Minibinder variants against a DUF177 domain-containing protein

The starting design is a 74-residue, three-helix minibinder set against a DUF177 domain-containing protein from a candidate division WOR-3 bacterium. Every structure and binding outcome here is computed, and none comes from an assay.

Target: MKNPLNIPLASLKQGENKLNFELQPHDLDLQLREVAENPSFEFIVGPVAVALAITRSGLRLMVSGSVSYRAKLECSMCACEYEWDFCEPLTAEFLSCDEEVEEPGRRRECDDQGGLHGNWLDLMPMVHDAIHLAVPIAPRCRPDCRGLCPDCGADLNQGQCGCALVAASKTVPGLP

Starting design: SRSREERERERRFLKELVRAMKEEMGEDFDDDFEEELDEAIERALGIPADELAERIEEHFELIRRRLRRQRRRR

This is the structural model for those sequences.
């Protein structure tokens, strides 16, 4: 299947257009090779669901919706592997050009907008960015994760390590 | 105390990176994201400082692209 998020403008009515897609991670990687230096969706488990509402009002295109997926992540606090469901909002505004007679497929000033190319609206770059943006820089397996002991590496979620008793008895380490 | 000084230097570097990006983004900088970064930096996560800096920079580029898609002038 070719890029399902490359939508012909002719298929969009004035007013609201509701579109739903289910994408596989392998298909996403193949279609994004042009956009990203090293695209990878290997952290995604199962399909990616994209729900869009595209409102066309004259030359104005308002895109709203969400992308939902399940990811396999490593907790930045305790290093455990876990799965988490993400839902990231999609929001964009495009202004189509009156210059519809310009050559289609050519990179134009609309490329700075991340998707509008002649008679086509390519929403794949926006979805790619949203998928990666939804994952925190330092993911946590749970909000109250206590992490690892910085001295011995023990998982503090399993209880307290002996380093806590030693740290409580310590004075200033070595005076300068 | 050498290990302490190295951790302080890394923390200072990461905080300065975040400060520079926050200054660039102004009100568009998410407070919840800043809190997440502060915790990651303070807790000495298993992520090396260089790798964390790269993730921060990549994340900011994604936010910048999102903002361009939402902000249009004619």
């Amino acid at each position: 299947m070719k890029n399902p998020l490359n939508i012909p403008l002719a298929s969009l009515k004035q007013g609201e257009n509701k579109l739903n897609f289910e994408l596989q991670p392998h298909d996403l990687d193949l279609q994004l090779r042009e956009v990203a230096e090293n695209p990878s969706f290997e952290f995604i488990v199962g399909p990616v669901a994209v729900a869009l509402a595209i409102t066309r009002s004259g030359l104005r295109l308002m895109v709203s919706g969400s992308v939902s997926y399940r990811a396999k992540l490593e907790c930045s606090m305790c290093a455990c592997e876990y799965e988490w469901d993400f839902c990231e909002p999609l929001t964009a505004e495009f202004l189509s050009c009156d210059e519809e007679v310009e050559e289609p497929g050519r990179r134009r000033e609309c490329d700075d907008q991340g998707g509008l190319h002649g008679n086509w609206l390519d929403l794949m770059p926006m979805v790619h960015d949203a998928i990666h943006l939804a994952v925190p820089i330092a993911p946590r397996c749970r909000p109250d994760c206590r992490g690892l002991c910085p001295d011995c590496g023990a998982d503090l979620n399993q209880g307290q390590c002996g380093c806590a008793l030693v740290a409580a008895s310590k004075t200033v380490p070595g005076l300068p | 105390s050498r290990s302490r000084e190295e951790r302080e230097r890394e923390r200072r570097f990461l905080k300065e990176l975040v400060r520079a990006m926050k200054e660039e983004m102004g009100e568009d900088f998410d407070d919840d994201f800043e809190e997440e970064l502060d915790e990651a930096i303070e807790r000495a996560l298993g992520i090396p400082a260089d790798e964390l800096a790269e993730r921060i920079e990549e994340h900011f580029e994604l936010i910048r692209r999102r903002l361009r898609r939402q902000r249009r002038r004619r």

Binder helices 2 and 3 surround target Ile137 with Phe33, Leu37, Ile56 and His59, while the loop between them rests on target Ser76 and Met77. Helix 3 continues across target Leu133, and its arginines form salt bridges with target Asp129 and Glu88. Each change is made to the binder's parent sequence, the best design so far.

Variant 1. Glu36→Gln neutralizes a helix 2 residue that hydrogen-bonds to the backbone of target Ile137. The model finds this variant less likely to bind, and the parent sequence stays. Gln36 holds no lasting contact, the pose shifts, helix 3 loses contacts, and binder Glu51 approaches the like-charged target Glu74. The amide may be a poorer anchor for this stretch of backbone.

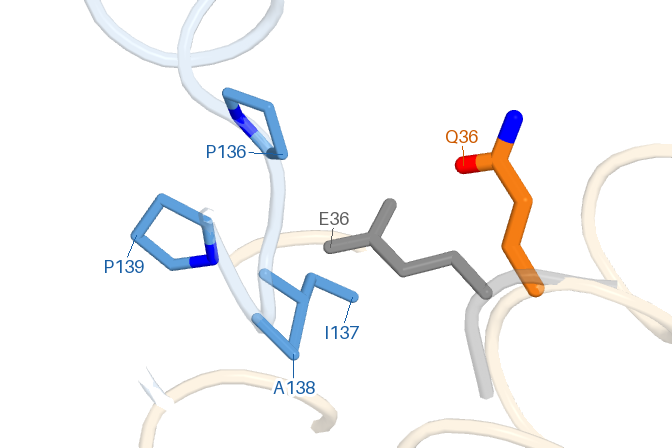
Glu36→Gln, with the old side chain gray, the new one orange, and target Pro136, Ile137, Ala138 and Pro139 blue. Throughout, dashed lines are the polar contacts of just the one model drawn; some don't hold up in repeat predictions, and the text doesn't count them.

Variant 2. Arg55→Asn and Gln70→Arg both fall in helix 3. Arg55 lies against target Ile137 and hydrogen-bonds to its backbone, while Gln70 touches target Thr91. Binding is far less likely, by the model, and both changes are dropped. No reliable pose emerges. Asparagine may be too short to reach the backbone, but neither change is tested alone.

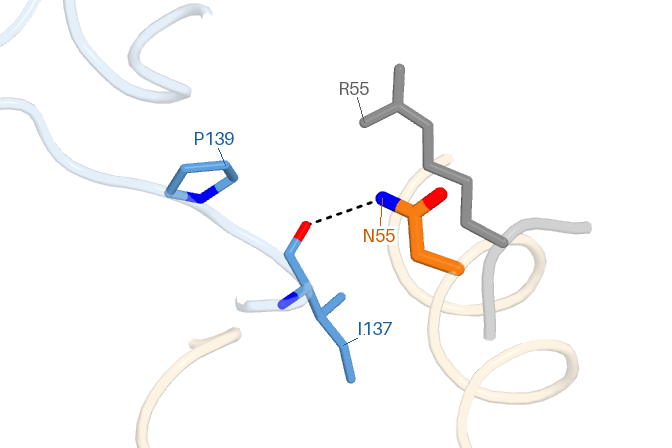
Arg55→Asn beside target Ile137 and Pro139.

Variant 3. Glu36→Tyr replaces a backbone partner of target Ile137, and Arg72→Glu reverses a charge in the binder's tail, next to target Glu93. By the model, the pair is about as likely to bind as the parent sequence, which stands. Tyr36 hydrogen-bonds to the backbone of target Ile137 and Ala138, while Glu72 grazes target Asp112. The pose shifts, with gains and losses along helix 3 and the tail that may cancel.

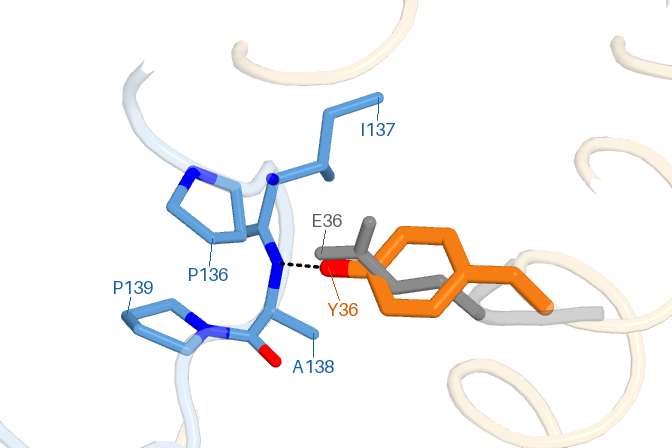
Glu36→Tyr with target Pro136, Ile137, Ala138 and Pro139.

Variant 4. Leu45→Met alters a loop residue resting on target Met77, and Ile56→Thr a helix 3 residue against target Ile137. The model rates the variant far less likely to bind, and it is set aside. It cannot be placed with confidence. A small, polar threonine plausibly weakens the hydrophobic enclosure of target Ile137, though Met45 may also be responsible.

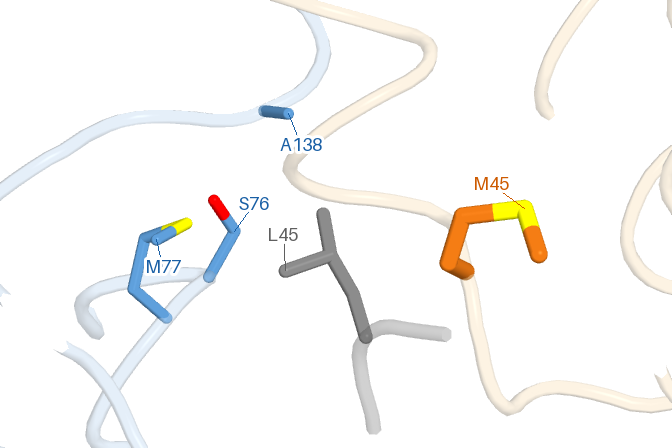
Leu45→Met, laid onto the parent's pose, with target Ser76, Met77 and Ala138.

Variant 5. Arg72→Glu now comes alone, replacing the tail arginine that touches target Glu93. Modelled binding becomes far less likely, so the change is discarded. In a shifted pose, Glu72 only brushes target Asp112, Gln113 and Gly114. Binder Arg66 loses its salt bridge to target Glu88, and binder Arg69 its backbone hydrogen bond to target Glu93. This acidic region probably disfavors another carboxylate, and comparison with variant 3 suggests that Tyr36 offsets the cost there.

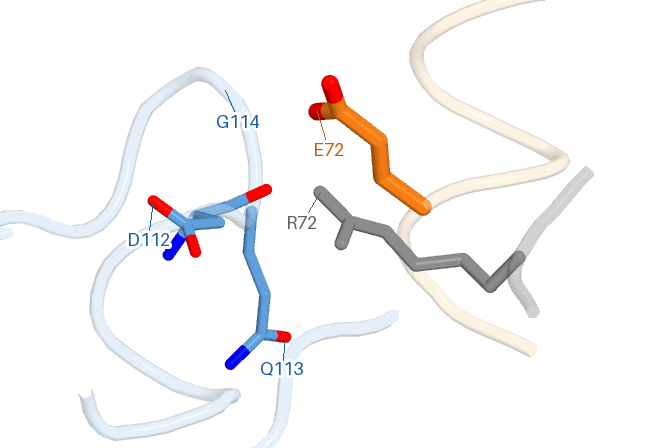
Arg72→Glu, with the old binder laid onto the new pose, near target Asp112, Gln113 and Gly114.

Variant 6. Ile63→Tyr puts an aromatic ring where helix 3 meets target Leu133. This variant is more likely to bind, by the model, and becomes the parent sequence. Tyr63 itself only skims that leucine. Binder Ala40 gains contact with target Ile137 as binder Phe33 loses it, and the salt bridge to target Glu88 disappears. The helices may settle differently, but the contacts do not clearly explain the gain.

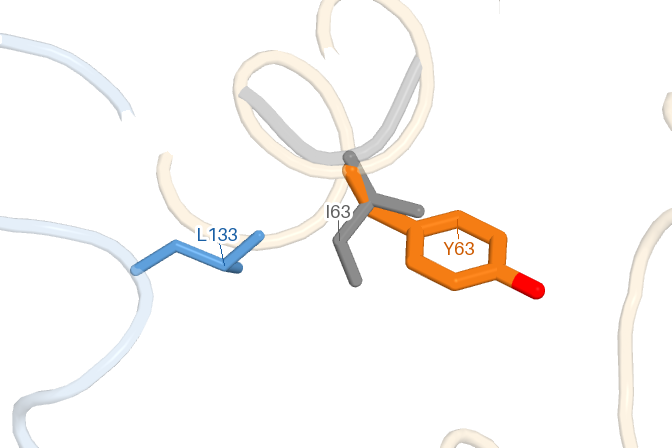
Ile63→Tyr next to target Leu133.

Variant 7. Gln70→Ala shortens a side chain that lies on target Thr91 at the end of helix 3. The modelled likelihood of binding is about level, and Gln70 stays. Ala70 makes only glancing contact with target Thr91 and Ala92, so the glutamine's packing seems to contribute little.

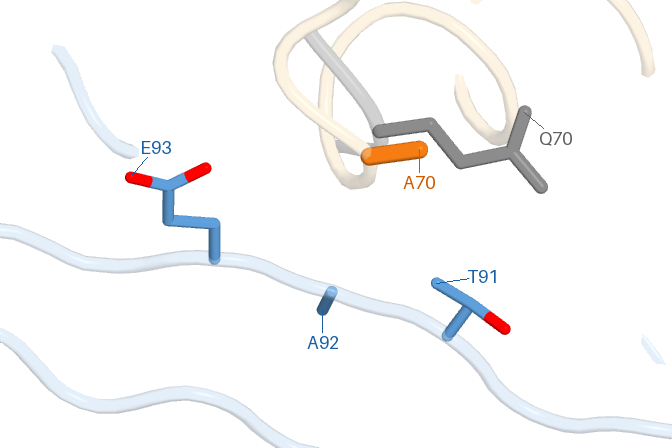
Gln70→Ala with target Thr91, Ala92 and Glu93.

Variant 8. Leu62→Gln places an amide in helix 3 where leucine sits against target Asp129, His132 and Leu133. The variant is far less likely to bind, according to the model, and Leu62 is retained. There is no dependable pose to inspect. Leucine probably covers a nonpolar patch on this target helix, where glutamine would have to shed water without good hydrogen-bond partners.

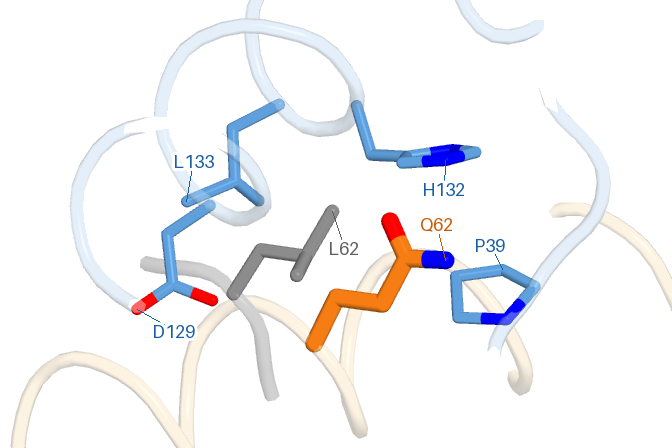
Leu62→Gln among target Pro39, Asp129, His132 and Leu133.

Variant 9. Gly46→Thr adds a side chain to a loop residue whose backbone hydrogen-bonds to that of target Ser76, and Ile56→Met alters a contact with target Ile137. Together they make binding more likely, by the model, and both enter the parent sequence. Thr46 keeps the backbone pairing, adds hydrogen bonds to the backbone of target Cys75 and Ser76, and lies along target Ser76 through Ala79. Binder Leu45 also pairs with the Ser76 backbone, and Met56 stays on target Ile137. A better-anchored loop is a plausible reason, but the two changes cannot be credited separately.

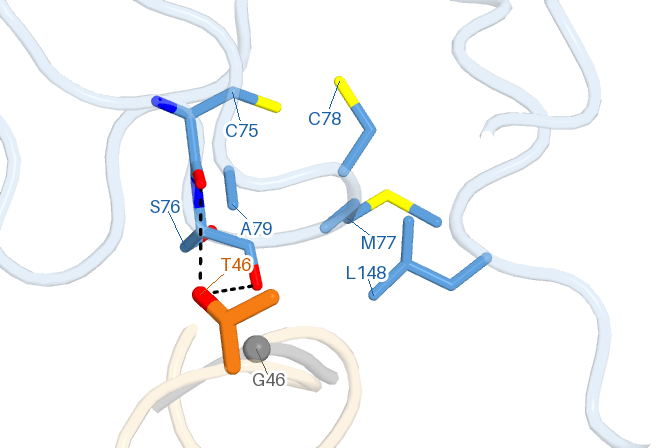
Gly46→Thr with target Cys75, Ser76, Met77, Cys78, Ala79 and Leu148.

Variant 10. Arg43→His replaces a helix 2 charge that now sits near target Arg140, and Glu58→Arg alters a helix 3 residue with no persistent target contact. The model sees binding as about equally likely, so neither is kept. His43 rests on target Met77, and Arg58 just reaches target Pro39. Any relief of charge repulsion brings no evident benefit in this pairing.

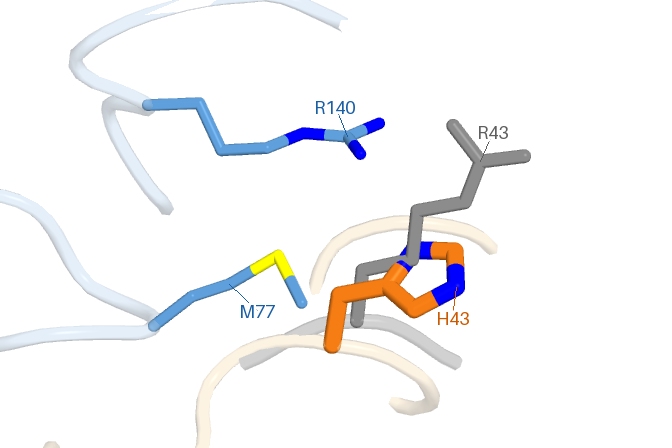
Arg43→His beside target Met77 and Arg140.

Variant 11. Arg43→His alone removes the same positive charge from beside target Arg140. The variant is about as likely to bind, by the model, and Arg43 remains. His43 contacts both target Met77 and Arg140. The neighboring arginines apparently cost little, perhaps because water screens their charges.

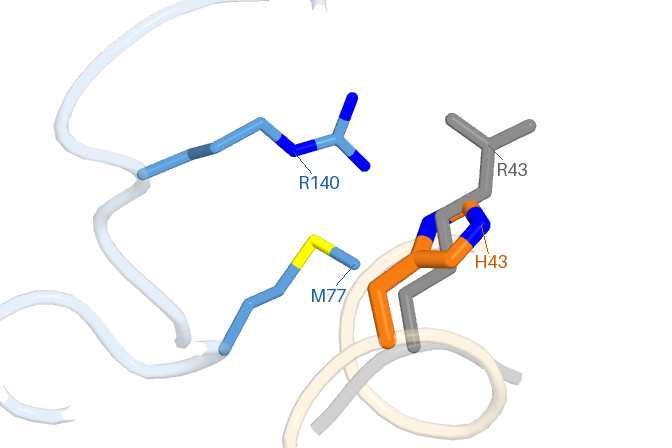
Arg43→His as a single change, with target Met77 and Arg140.

Variant 12. Met21→Phe enlarges a helix 1 residue that has no stable contact with the target. Predicted binding is about as likely as before, and the parent sequence holds. Phe21 also stays off the target. Binder Phe33 returns to target Ile137 as binder Glu36 and Ala40 stop packing there, among other adjustments, which suggests that comparable arrangements exist.

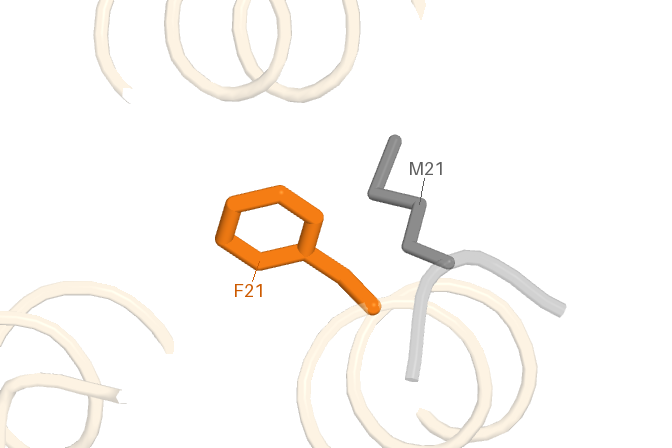
Met21→Phe, with no target residue close enough to draw.

Variant 13. Lys22→Arg exchanges basic residues at a helix 1 site off the interface. The model's likelihood of binding hardly moves, and Lys22 stays. Arg22 finds no regular partner on the target, which probably explains the indifference.

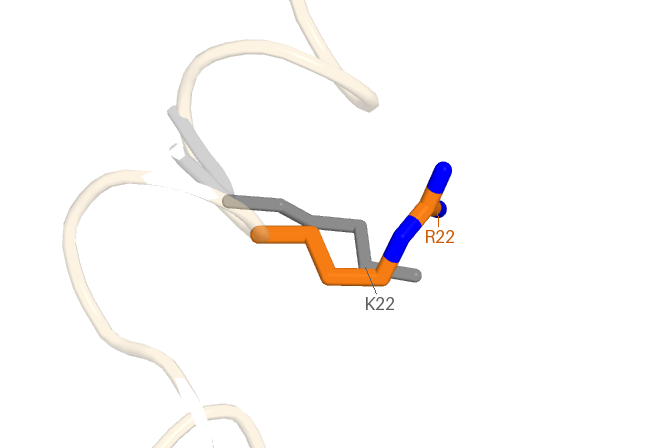
Lys22→Arg, with no target residue in drawing range.

Variant 14. Glu58→Arg by itself reverses a helix 3 charge that has no consistent target partner. Binding is neither clearly more nor less likely, by the model, and the change is not adopted. Arg58 forms no lasting contact. Together with variant 10, this suggests that charge here matters little.

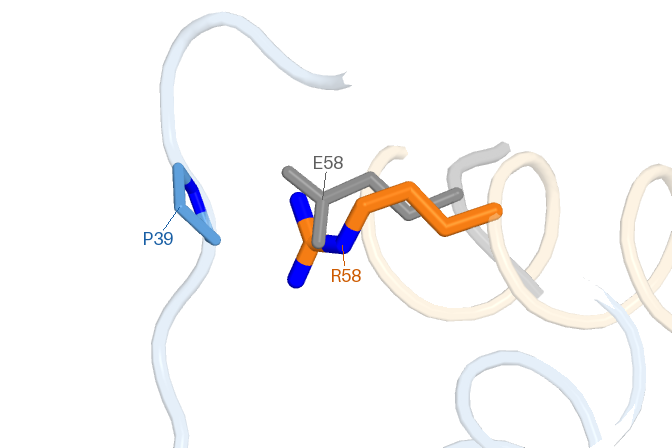
Glu58→Arg with target Pro39.

Variant 15. Arg2→Lys alters the binder's N-terminal loop, at a site without sustained target contact. The model judges it about as likely to bind as the parent sequence, which is kept. Lys2 preserves the charge and remains off the interface, so the target presumably meets the same surface.

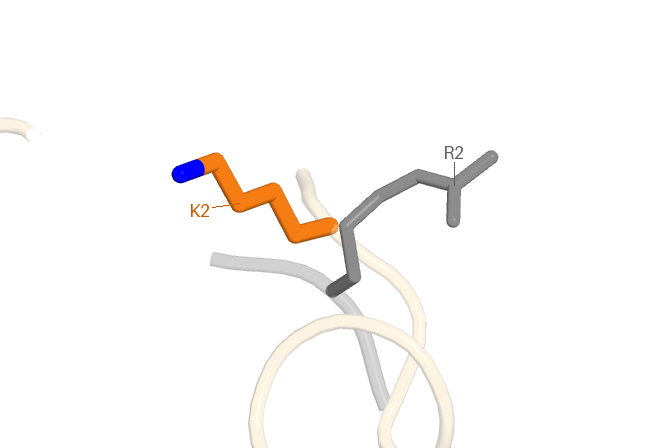
Arg2→Lys, with no target residue near enough to show.

Variant 16. Glu23→Ala in helix 1 accompanies Arg64→Lys in helix 3, and neither original residue steadily engages the target. The computed chance of binding is essentially unchanged, and neither is carried forward. The new residues also lack stable contacts, consistent with tolerant positions outside the binding face.

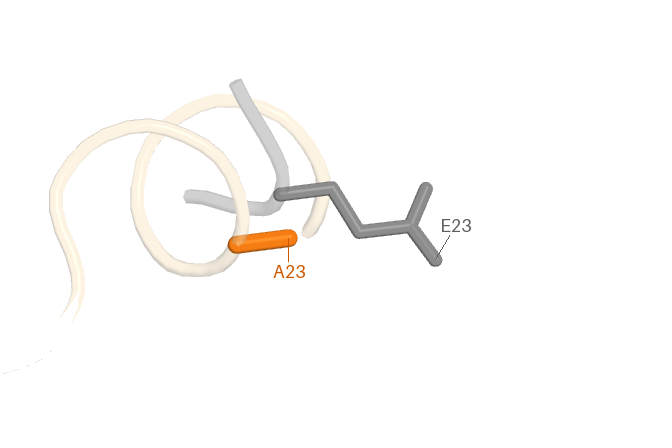
Glu23→Ala, with no target residue close enough to appear.

The best design is variant 9, carrying Gly46→Thr, Ile56→Met and Ile63→Tyr. By the model, it is far more likely to bind than the starting design, and its interface is predicted with confidence.

Final design: SRSREERERERRFLKELVRAMKEEMGEDFDDDFEEELDEAIERALTIPADELAERMEEHFELYRRRLRRQRRRR

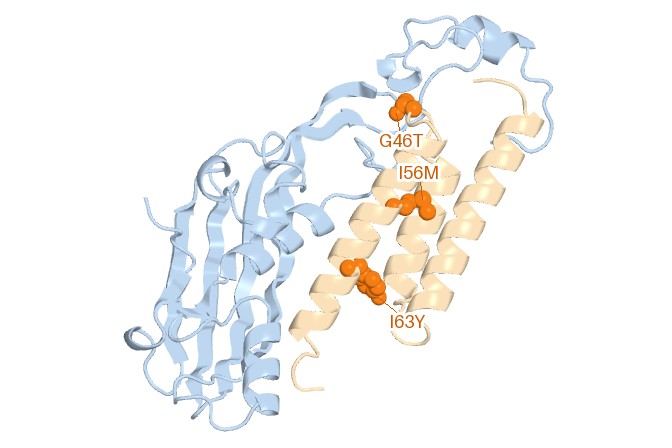
The final complex, with the target pale blue, the binder pale orange, and side chains that differ from the start as orange spheres.

The predictions favor a binder that holds the target at Ile137, along the Cys75 to Ala79 stretch, and on the helix bearing Leu133. Target Ile137 suits nonpolar packing from binder Leu37, Ala40 and Met56, with His59 alongside, and backbone hydrogen bonds from binder Glu36 and Arg55. Tyrosine also appears workable at binder position 36. Around target Ser76, the favored binder loop combines backbone pairing with close packing by Leu45, Thr46 and Ile47, although Thr46 is tested only with Met56. Against the target helix, the model prefers hydrophobic binder Leu62, tyrosine over isoleucine at 63, and arginines at 65, 66 and 69 facing target Asp129 and nearby Glu88.

The predictions argue against glutamine at binder positions 36 or 62, an uncompensated glutamate at 72, and the pairs Asn55 with Arg70 and Met45 with Thr56. The changes tried away from the binding face bring no predicted gain.